The target is a PD(D/E)XK endonuclease domain-containing protein.

Target sequence: MGHRKFRRKRHKDAGREKKLAIGKRNEFAIWGYLLEEDFDVFPSLVDDKGIDGVVGHEGRYFEVQIKSGENWNNQRGLSRSAVSANPDRIFLIYNTNEDEVRYFTGQHILDEIEWQESIDWPIPQIKLPKRMLEKYQSHDWAGFIAYLRAAN

Starting nanobody, numbered sequentially along the chain: EVQLLESGGGEVQPGGSLRLSCAASGFTFSGYFMSWYRQAPGKQREWVSIIHTEGSAAYAESVKGRFTISRDNAKNTLYLQMSSLRAEDTAVYYCARPVRAGYIDTNRLDLLYWGQGTLVTVKP

Backbone model:
Amino acid sequence: MGHRKFRRKRHKDAGREKKLAIGKRNEFAIWGYLLEEDFDVFPSLVDDKGIDGVVGHEGRYFEVQIKSGENWNNQRGLSRSAVSANPDRIFLIYNTNEDEVRYFTGQHILDEIEWQESIDWPIPQIKLPKRMLEKYQSHDWAGFIAYLRAAN
Amino acid sequence: EVQLLESGGGEVQPGGSLRLSCAASGFTFSGYFMSWYRQAPGKQREWVSIIHTEGSAAYAESVKGRFTISRDNAKNTLYLQMSSLRAEDTAVYYCARPVRAGYIDTNRLDLLYWGQGTLVTVKP
């Protein structure tokens, strides 16, 4: 059986499938690919903490948040306070149309994003700028796998 | 100031059970991985178990199926239920918290805050 990394079979919507369920399906597909790479994977069953799961390898474990969308510009915002509190948390951005990922740590996001702190509600929205996607081209799926396997 | 205080250690017969507790203070307990380690006399401190904030857990192979880690985030307390105890489980047991939220490296003992430990003795 051929396995397409990050490419899902195009499927006609039943016309009633909710967008929330689509996001969750993408999330579980990513967990499956990580399991195929022999990582320990602990998906969160509760979606209210901003953490979608935990991934680990050889005693190193990271909280992971997955954000998926049809392009790089449709990213839900991240609060500066949540990112600042979790500089090692991984944010995995999945572009479903291109079937591509980029990963960033909280520290990468803090370093590259110019924050707007004028209004507390809603949480500031962040769109990944083209310069960040270009600067971190190596932060693709293979780069993520290598990062998770890095020795201290 | 981060404080971790273990309790519940004692003497037990082989095959017996004990429950260890770790009272945590000085930080937002619900925001951190928590872990148990142990150190037998003359041995290096070794990892026993970790638990994520929402309850997902991993165990060292030597204790799988016999030990259960749990946490009560409302009481700021970490637990280790030990069953089917053996002589080789005799050790000082330590509660540990990683220095940073959202990440733990069980092999980097220098990046953990430690409690003072509680002694578990399994009689021969």

Every structure and binding effect described here is a computational prediction, not a measurement.

## Trial 1: Position 106

How does the binder fare with Thr106 to Ile, compared with the starting design?

Prediction: It fares better.

This CDR3 position keeps its backbone hydrogen bond to target Gly59. Threonine's additional bond to Gly59 gives way to isoleucine packing against target Gly59 and Tyr61, suggesting that the spot suits a nonpolar side chain. Although binder Tyr103 loses contact with target Asp88, the variant becomes the current lead.

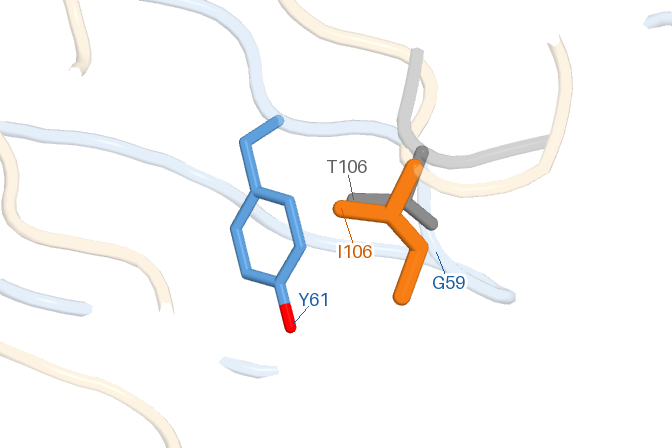
Thr106 to Ile beside target Gly59 and Tyr61, with the old side chain gray, the new one orange and target residues blue. Dashes in these pictures mark polar contacts in a single prediction; the text goes by what most predictions agree on, which may be fewer bonds.

## Trial 2: Positions 52 and 104

Could His52 to Tyr with Ile104 to Glu weaken the interaction?

Prediction: Yes, it likely weakens it greatly.

In the current lead, His52 in CDR2 rests against target Val54, while Ile104 in CDR3 meets target Tyr61 through packing and a backbone hydrogen bond. The variant cannot be placed reliably. Putting a charge against that ring may be costly, but either substitution could be responsible.

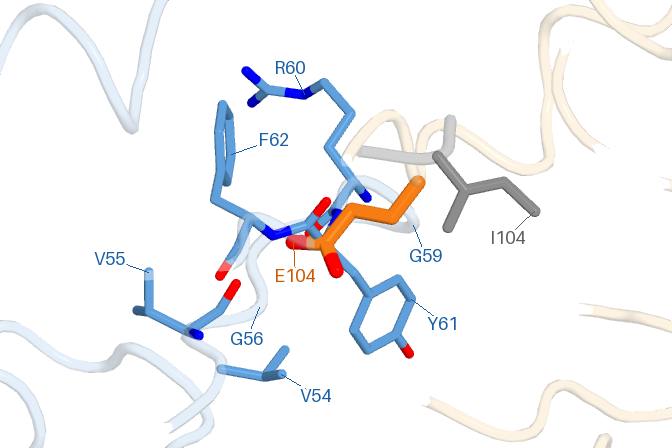
Ile104 to Glu, overlaid on the lead's pose near target Val54, Arg60 and Tyr61.

## Trial 3: Positions 102 and 107

Good or bad for binding: Gly102 to Lys plus Asn107 to His?

Prediction: Very bad.

In CDR3, Gly102 hydrogen-bonds to the backbone of target Glu63, and Asn107 only grazes target Glu58 and Gly59. No dependable complex emerges for the variant. A long, charged side chain may fit poorly where glycine brings the backbones together.

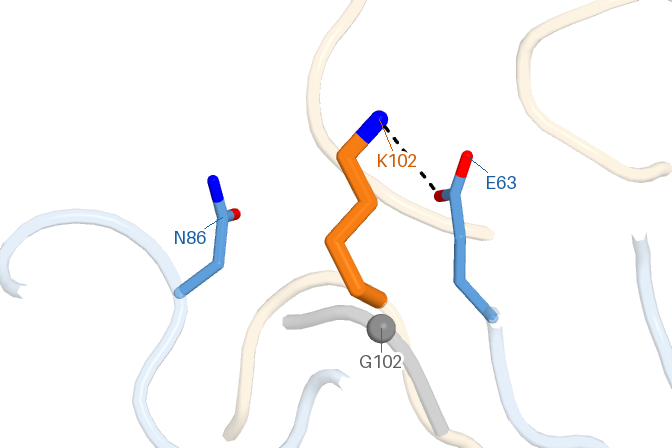
Gly102 to Lys beside target Glu63 and Asn86.

## Trial 4: Positions 33 and 105

Is the variant with Phe33 to Met and Asp105 to Glu a stronger binder?

Prediction: No, it is a much weaker one.

Phe33 in CDR1 lies against target Val54, Tyr61 and Glu63, and Asp105 in CDR3 against target Arg60. Methionine stays nonpolar and glutamate stays acidic, yet the binding mode becomes uncertain. Shape probably matters in at least one of these positions.

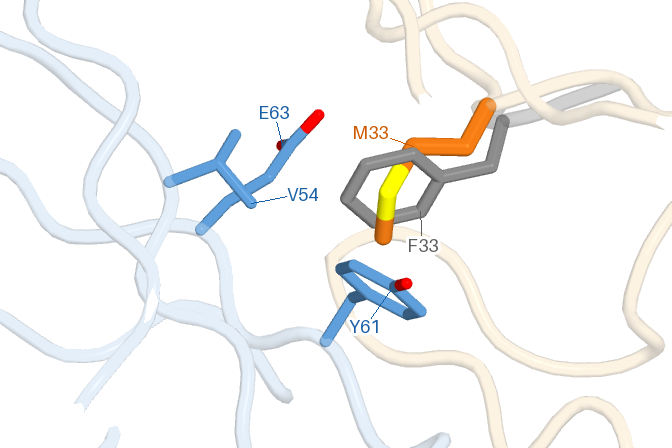
Phe33 to Met among target Val54, Tyr61 and Glu63.

## Trial 5: Positions 50, 57 and 105

Suppose the binder takes on Ile50 to Tyr, Ala57 to Ile and Asp105 to Gln. What happens to binding?

Prediction: It probably weakens sharply.

In CDR2, Ile50 contacts target Tyr61 and Ala57 skims target Phe42. Both grow bulkier, while binder position 105 loses its charge beside target Arg60. With no trustworthy structure for the variant, crowding and lost attraction both remain possible.

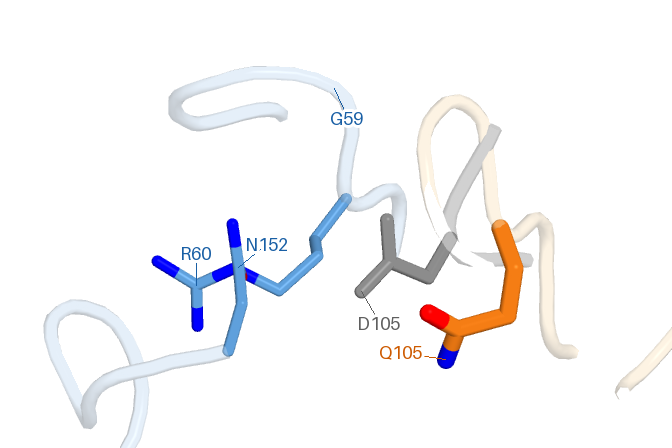
Asp105 to Gln, overlaid on the lead's pose near target Gly59, Arg60 and Asn152.

## Trial 6: Positions 33, 54 and 103

Would skipping the combination of Phe33 to His, Glu54 to Asp and Tyr103 to Ala mean missing a better binder?

Prediction: No, binding declines steeply.

Alanine removes the CDR3 ring that leans on target Arg60 and Phe62, and histidine puts a more polar ring beside target Val54 and Tyr61. Binder Glu54 hardly reaches target Lys49 and Ile51, so the aromatic substitutions are likelier culprits, though the variant's placement is unresolved.

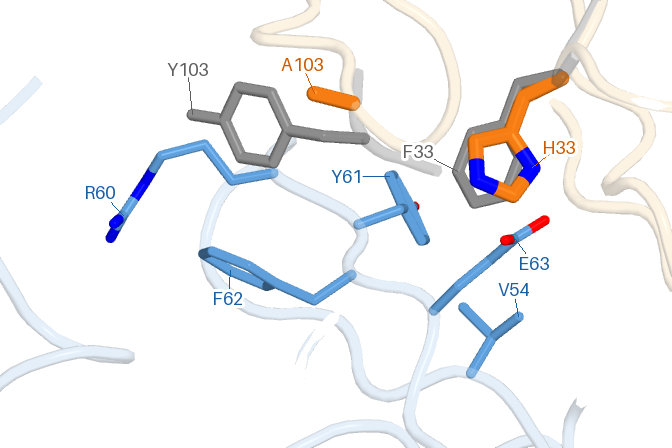
Tyr103 to Ala and Phe33 to His, overlaid on the lead's pose near target Val54, Arg60, Tyr61 and Phe62.

## Trial 7: Position 105

How does Asp105 to Val compare with the current lead?

Prediction: It fares far worse.

This substitution alone leaves the binder without a convincing docked position. Aspartate sits against the positively charged target Arg60, so a branched, nonpolar replacement plausibly sacrifices both fit and electrostatic attraction.

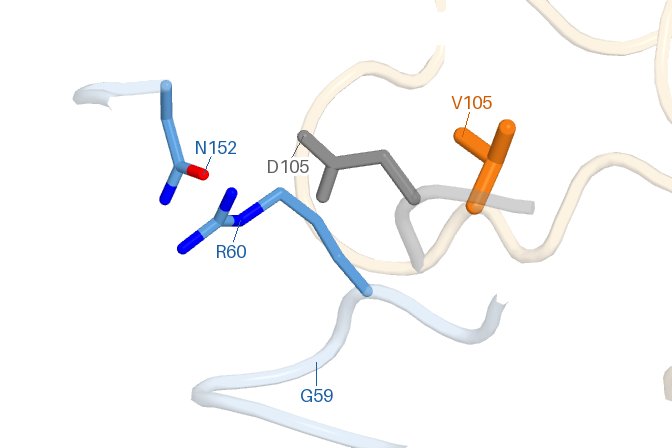
Asp105 to Val, overlaid on the lead's pose near target Gly59, Arg60 and Asn152.

## Trial 8: Position 58

Could Ala58 to His weaken the interaction?

Prediction: Unlikely; it should stay similar.

This CDR2 alanine only brushes target Tyr61, whereas histidine settles against target Phe42 and Tyr61. Meanwhile, binder Ser56 loses its contact with Phe42, so gain and loss may cancel. The current lead keeps Ala58.

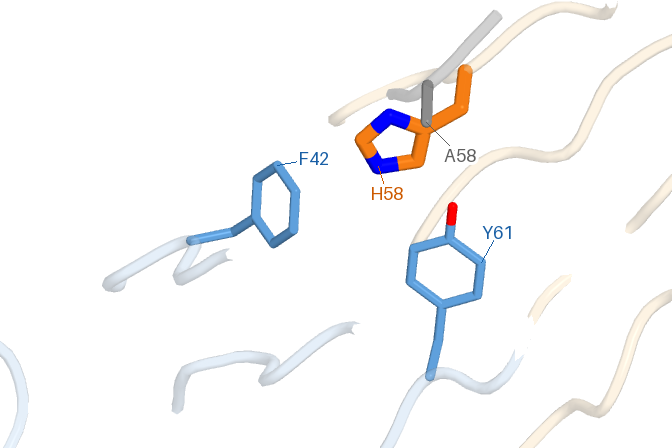
Ala58 to His beside target Phe42 and Tyr61.

## Trial 9: Positions 33, 104 and 106

Good or bad for binding: Phe33 to His, Ile104 to Leu and Ile106 to Asp?

Prediction: Bad, by a wide margin.

The replaced binder side chains are all nonpolar and all touch target Tyr61. The variant yields no reliable arrangement, perhaps because it reshapes the surface around that ring and makes it more polar. No single substitution can be blamed.

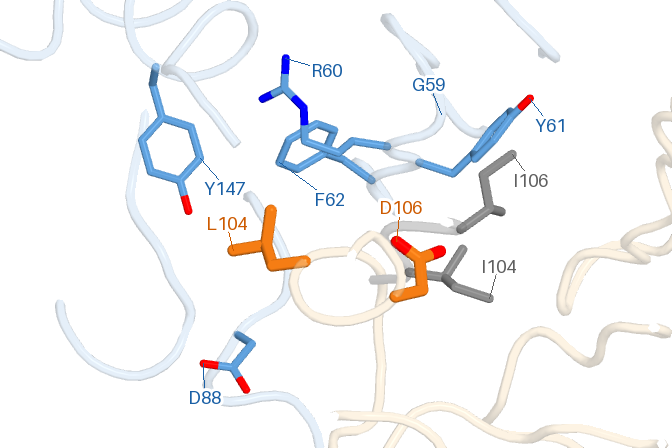
Ile104 to Leu and Ile106 to Asp, overlaid on the lead's pose near target Gly59, Arg60 and Tyr61.

## Trial 10: Position 103

Is the Tyr103 to Glu variant a stronger binder?

Prediction: No, it is far weaker.

Tyrosine lies against target Arg60 and Phe62. Glutamate keeps only the Phe62 contact, and the binder shifts on the target. An acid might look like a natural partner for arginine, but this site appears to prefer a broad aromatic face.

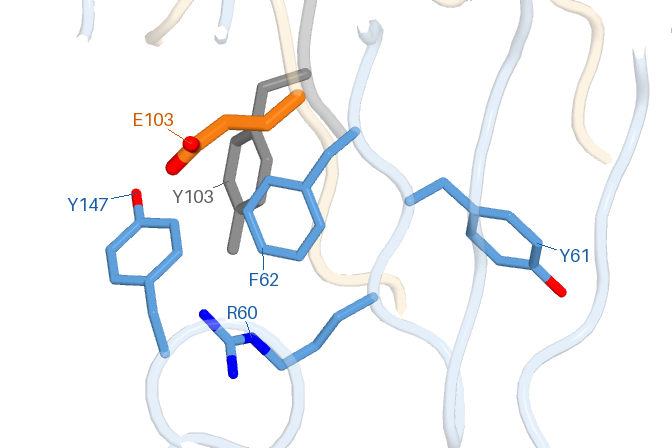
Tyr103 to Glu near target Arg60, Tyr61 and Phe62.

## Trial 11: Positions 50, 105 and 106

Suppose Ile50 to Thr, Asp105 to Ser and Ile106 to Asn enter together. What happens to binding?

Prediction: It probably becomes much weaker.

Polar residues replace isoleucines that contact target Tyr61, and the acid beside target Arg60 disappears. Any of these losses could matter, and the modelled complex is too uncertain to separate them.

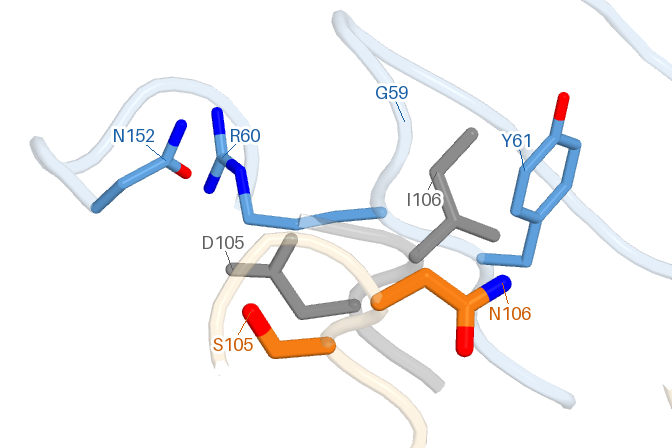
Ile106 to Asn and Asp105 to Ser, overlaid on the lead's pose near target Gly59, Arg60 and Tyr61.

## Trial 12: Positions 100 and 105

Would leaving out Arg100 to Asn with Asp105 to Gly mean missing a better binder?

Prediction: No, binding falls off badly.

Arg100 in CDR3 forms a salt bridge with target Asp88, which neutral asparagine cannot reproduce. Glycine removes the side chain beside target Arg60. The variant finds no clear docking position, but since replacing binder Asp105 alone can do that, the salt bridge's worth remains unknown.

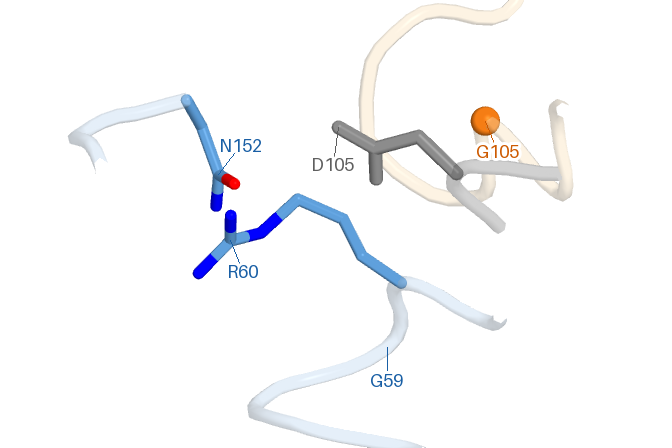
Asp105 to Gly, overlaid on the lead's pose near target Gly59, Arg60 and Asn152.

## Trial 13: Positions 102 and 104

How does Gly102 to Tyr with Ile104 to Trp compare with the current lead?

Prediction: It fares much worse.

Binder Gly102 and Ile104 pair backbone to backbone with target Glu63 and Tyr61, respectively. Large rings may be hard to accommodate along such a close pairing, although there is no credible structure of the variant to confirm this.

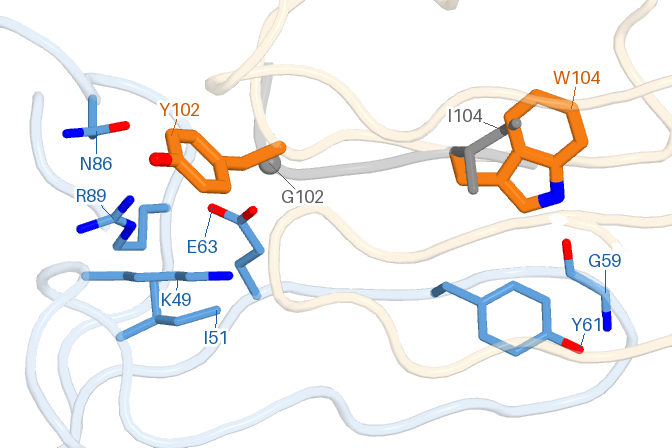
Gly102 to Tyr and Ile104 to Trp, overlaid on the lead's pose near target Tyr61, Glu63 and Asn86.

## Trial 14: Positions 52, 53 and 54

Could His52 to Phe, Thr53 to Asp and Glu54 to Ser weaken the interaction?

Prediction: Unlikely; together they should strengthen it.

Where histidine contacts only target Val54, phenylalanine also reaches target Phe42 and Tyr61. Binder Ala58 gains contact with Phe42 too. Binder Thr53 and Glu54 make only glancing contacts beforehand; afterward, Ser54 has no stable partner and Asp53 sits near the like charge of target Glu63.

Broader aromatic packing plausibly outweighs that repulsion, though no variant isolates it. All three CDR2 substitutions carry forward into the current lead.

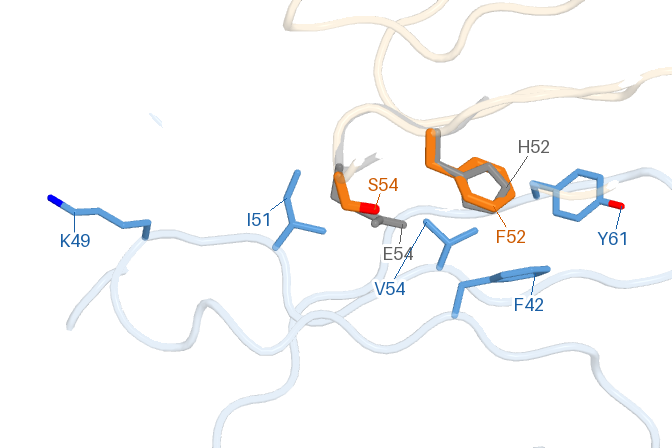
His52 to Phe and Glu54 to Ser near target Phe42, Ile51, Val54 and Tyr61.

## Trial 15: Position 54

Good or bad for binding: Ser54 to Ile?

Prediction: Neither good nor bad.

Unlike the unengaged serine, isoleucine nestles against target Ser44, Gly53 and Val54. The contacts do not explain why this brings no clear gain. The current lead retains Ser54.

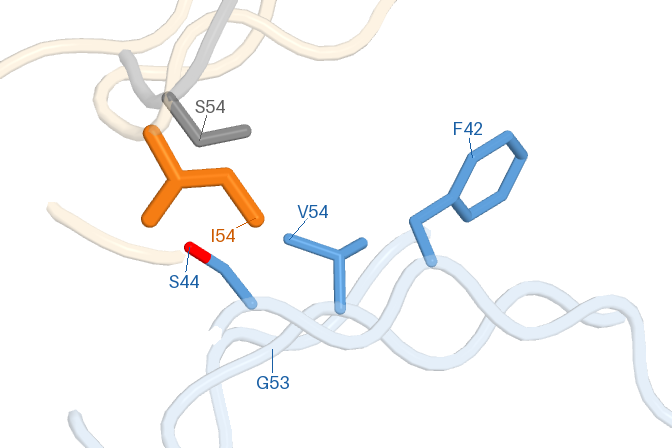
Ser54 to Ile beside target Phe42, Ser44, Gly53 and Val54.

## Trial 16: Positions 53 and 54

Is the variant with Asp53 to Thr and Ser54 to Ile a stronger binder?

Prediction: Yes, stronger.

Binder Thr53 hydrogen-bonds to target Glu63, where aspartate brings like charges together. Binder Ile54 now spreads across target Phe42, Ser44, Ile51, Gly53 and Val54.

Since isoleucine alone changes little, restoring threonine makes the difference in this setting, probably by relieving repulsion and letting the loop settle. Whether the gain also requires isoleucine is untested. Both substitutions join the current lead.

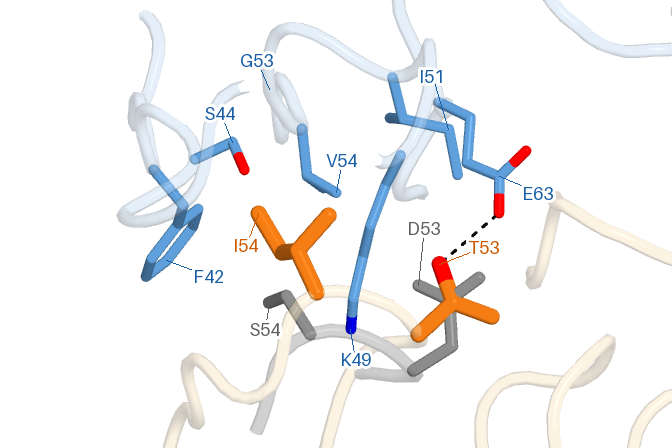
Ser54 to Ile and Asp53 to Thr near target Phe42, Ser44, Ile51, Val54 and Glu63.

## Trial 17: Positions 53, 57 and 102

Suppose the binder acquires Thr53 to Tyr, Ala57 to Trp and Gly102 to Lys. What happens to binding?

Prediction: It probably weakens a great deal.

Binder Tyr53 keeps a hydrogen bond to target Glu63 and adds packing there and on target Ile51. Binder Trp57, like alanine, scarcely meets target Phe42. Binder Lys102 retains the backbone bond and presses against target Glu63 and Asn86, but carries its positive charge close to target Arg89. That repulsion is a plausible cause, though the added bulk could also contribute.

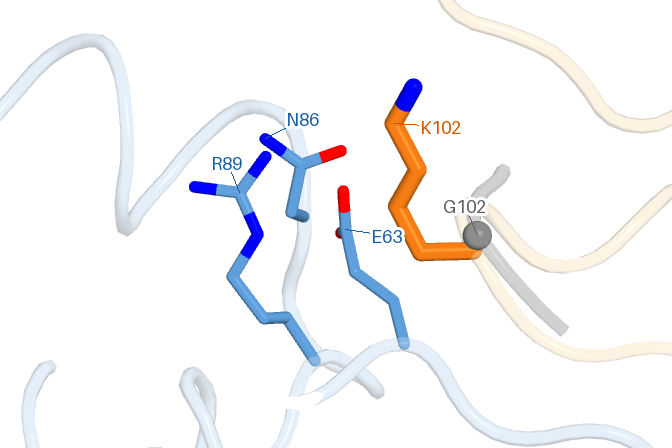
Gly102 to Lys near target Glu63, Asn86 and Arg89.

## Trial 18: Positions 103 and 104

Would passing over Tyr103 to Asp with Ile104 to Trp mean missing a better binder?

Prediction: No, binding drops sharply.

Binder Trp104 preserves the backbone bond and packing with target Tyr61. Binder Asp103, however, trades tyrosine's packing against target Arg60 and Phe62 for faint contact with target Tyr61, Phe62 and Asp88. Elsewhere, binder Ile50 gains contact with target Tyr61, and binder Arg100 loses its packing against target Asp88. The missing tyrosine is a likely cause, as in trial 10, and the current lead stands.

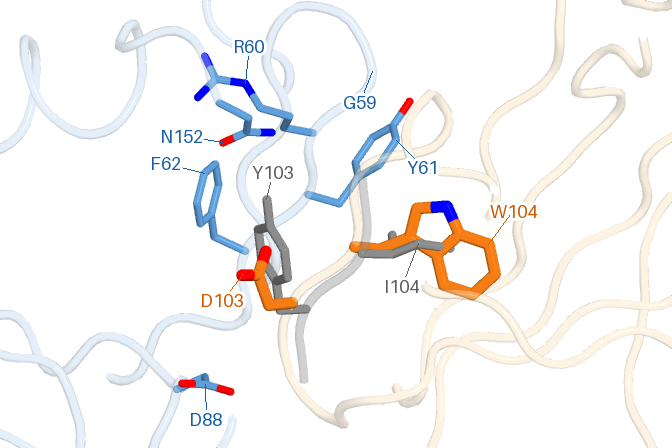
Ile104 to Trp and Tyr103 to Asp near target Arg60, Tyr61, Phe62 and Asp88.

## The best design

The best design overall comes from trial 16 and differs from the start by His52 to Phe, Glu54 to Ile and Thr106 to Ile. It is predicted to bind far better than the starting nanobody, with a confidently modelled interface.

Final sequence: EVQLLESGGGEVQPGGSLRLSCAASGFTFSGYFMSWYRQAPGKQREWVSIIFTIGSAAYAESVKGRFTISRDNAKNTLYLQMSSLRAEDTAVYYCARPVRAGYIDINRLDLLYWGQGTLVTVKP

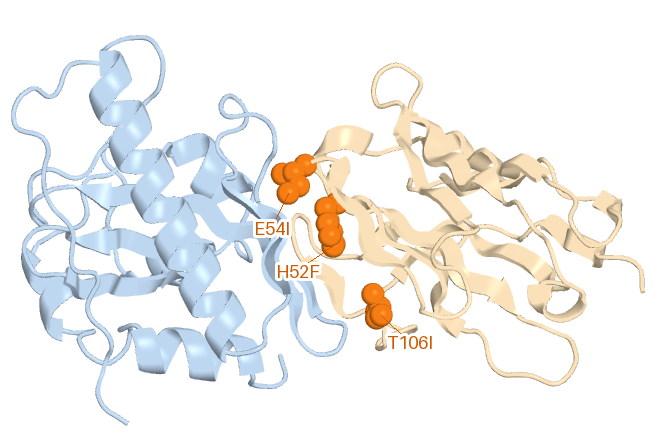
The final complex, with the target pale blue, the binder pale orange and side chains that differ from the start as orange spheres.

## What this target wants

The predictions favor a CDR3 whose backbone pairs with the target's, joining binder Gly102, Ile104 and Ile106 to target Glu63, Tyr61 and Gly59. Single substitutions give the clearest side-chain preferences: an aromatic ring at 103 against target Arg60 and Phe62, aspartate at 105 beside Arg60, and nonpolar isoleucine at 106. Binder Arg100 adds a salt bridge to target Asp88, though its contribution is never isolated.

Beyond CDR3, the predictions favor nonpolar cover over target Phe42, Val54 and Tyr61, supplied by binder Phe33, Phe52 and Ile54, with neutral Thr53 hydrogen-bonding to target Glu63. This evidence comes mostly from combined substitutions, so it is less certain for any one residue.

The computed results argue against an acid at binder position 53 or 103 and against replacing Asp105. More tentatively, they discourage large or positive side chains at 102 and polar replacements around target Tyr61. Extra contact alone is not enough: histidine at 58, and isoleucine at 54 next to Asp53, each touch more of the target without improving predicted binding.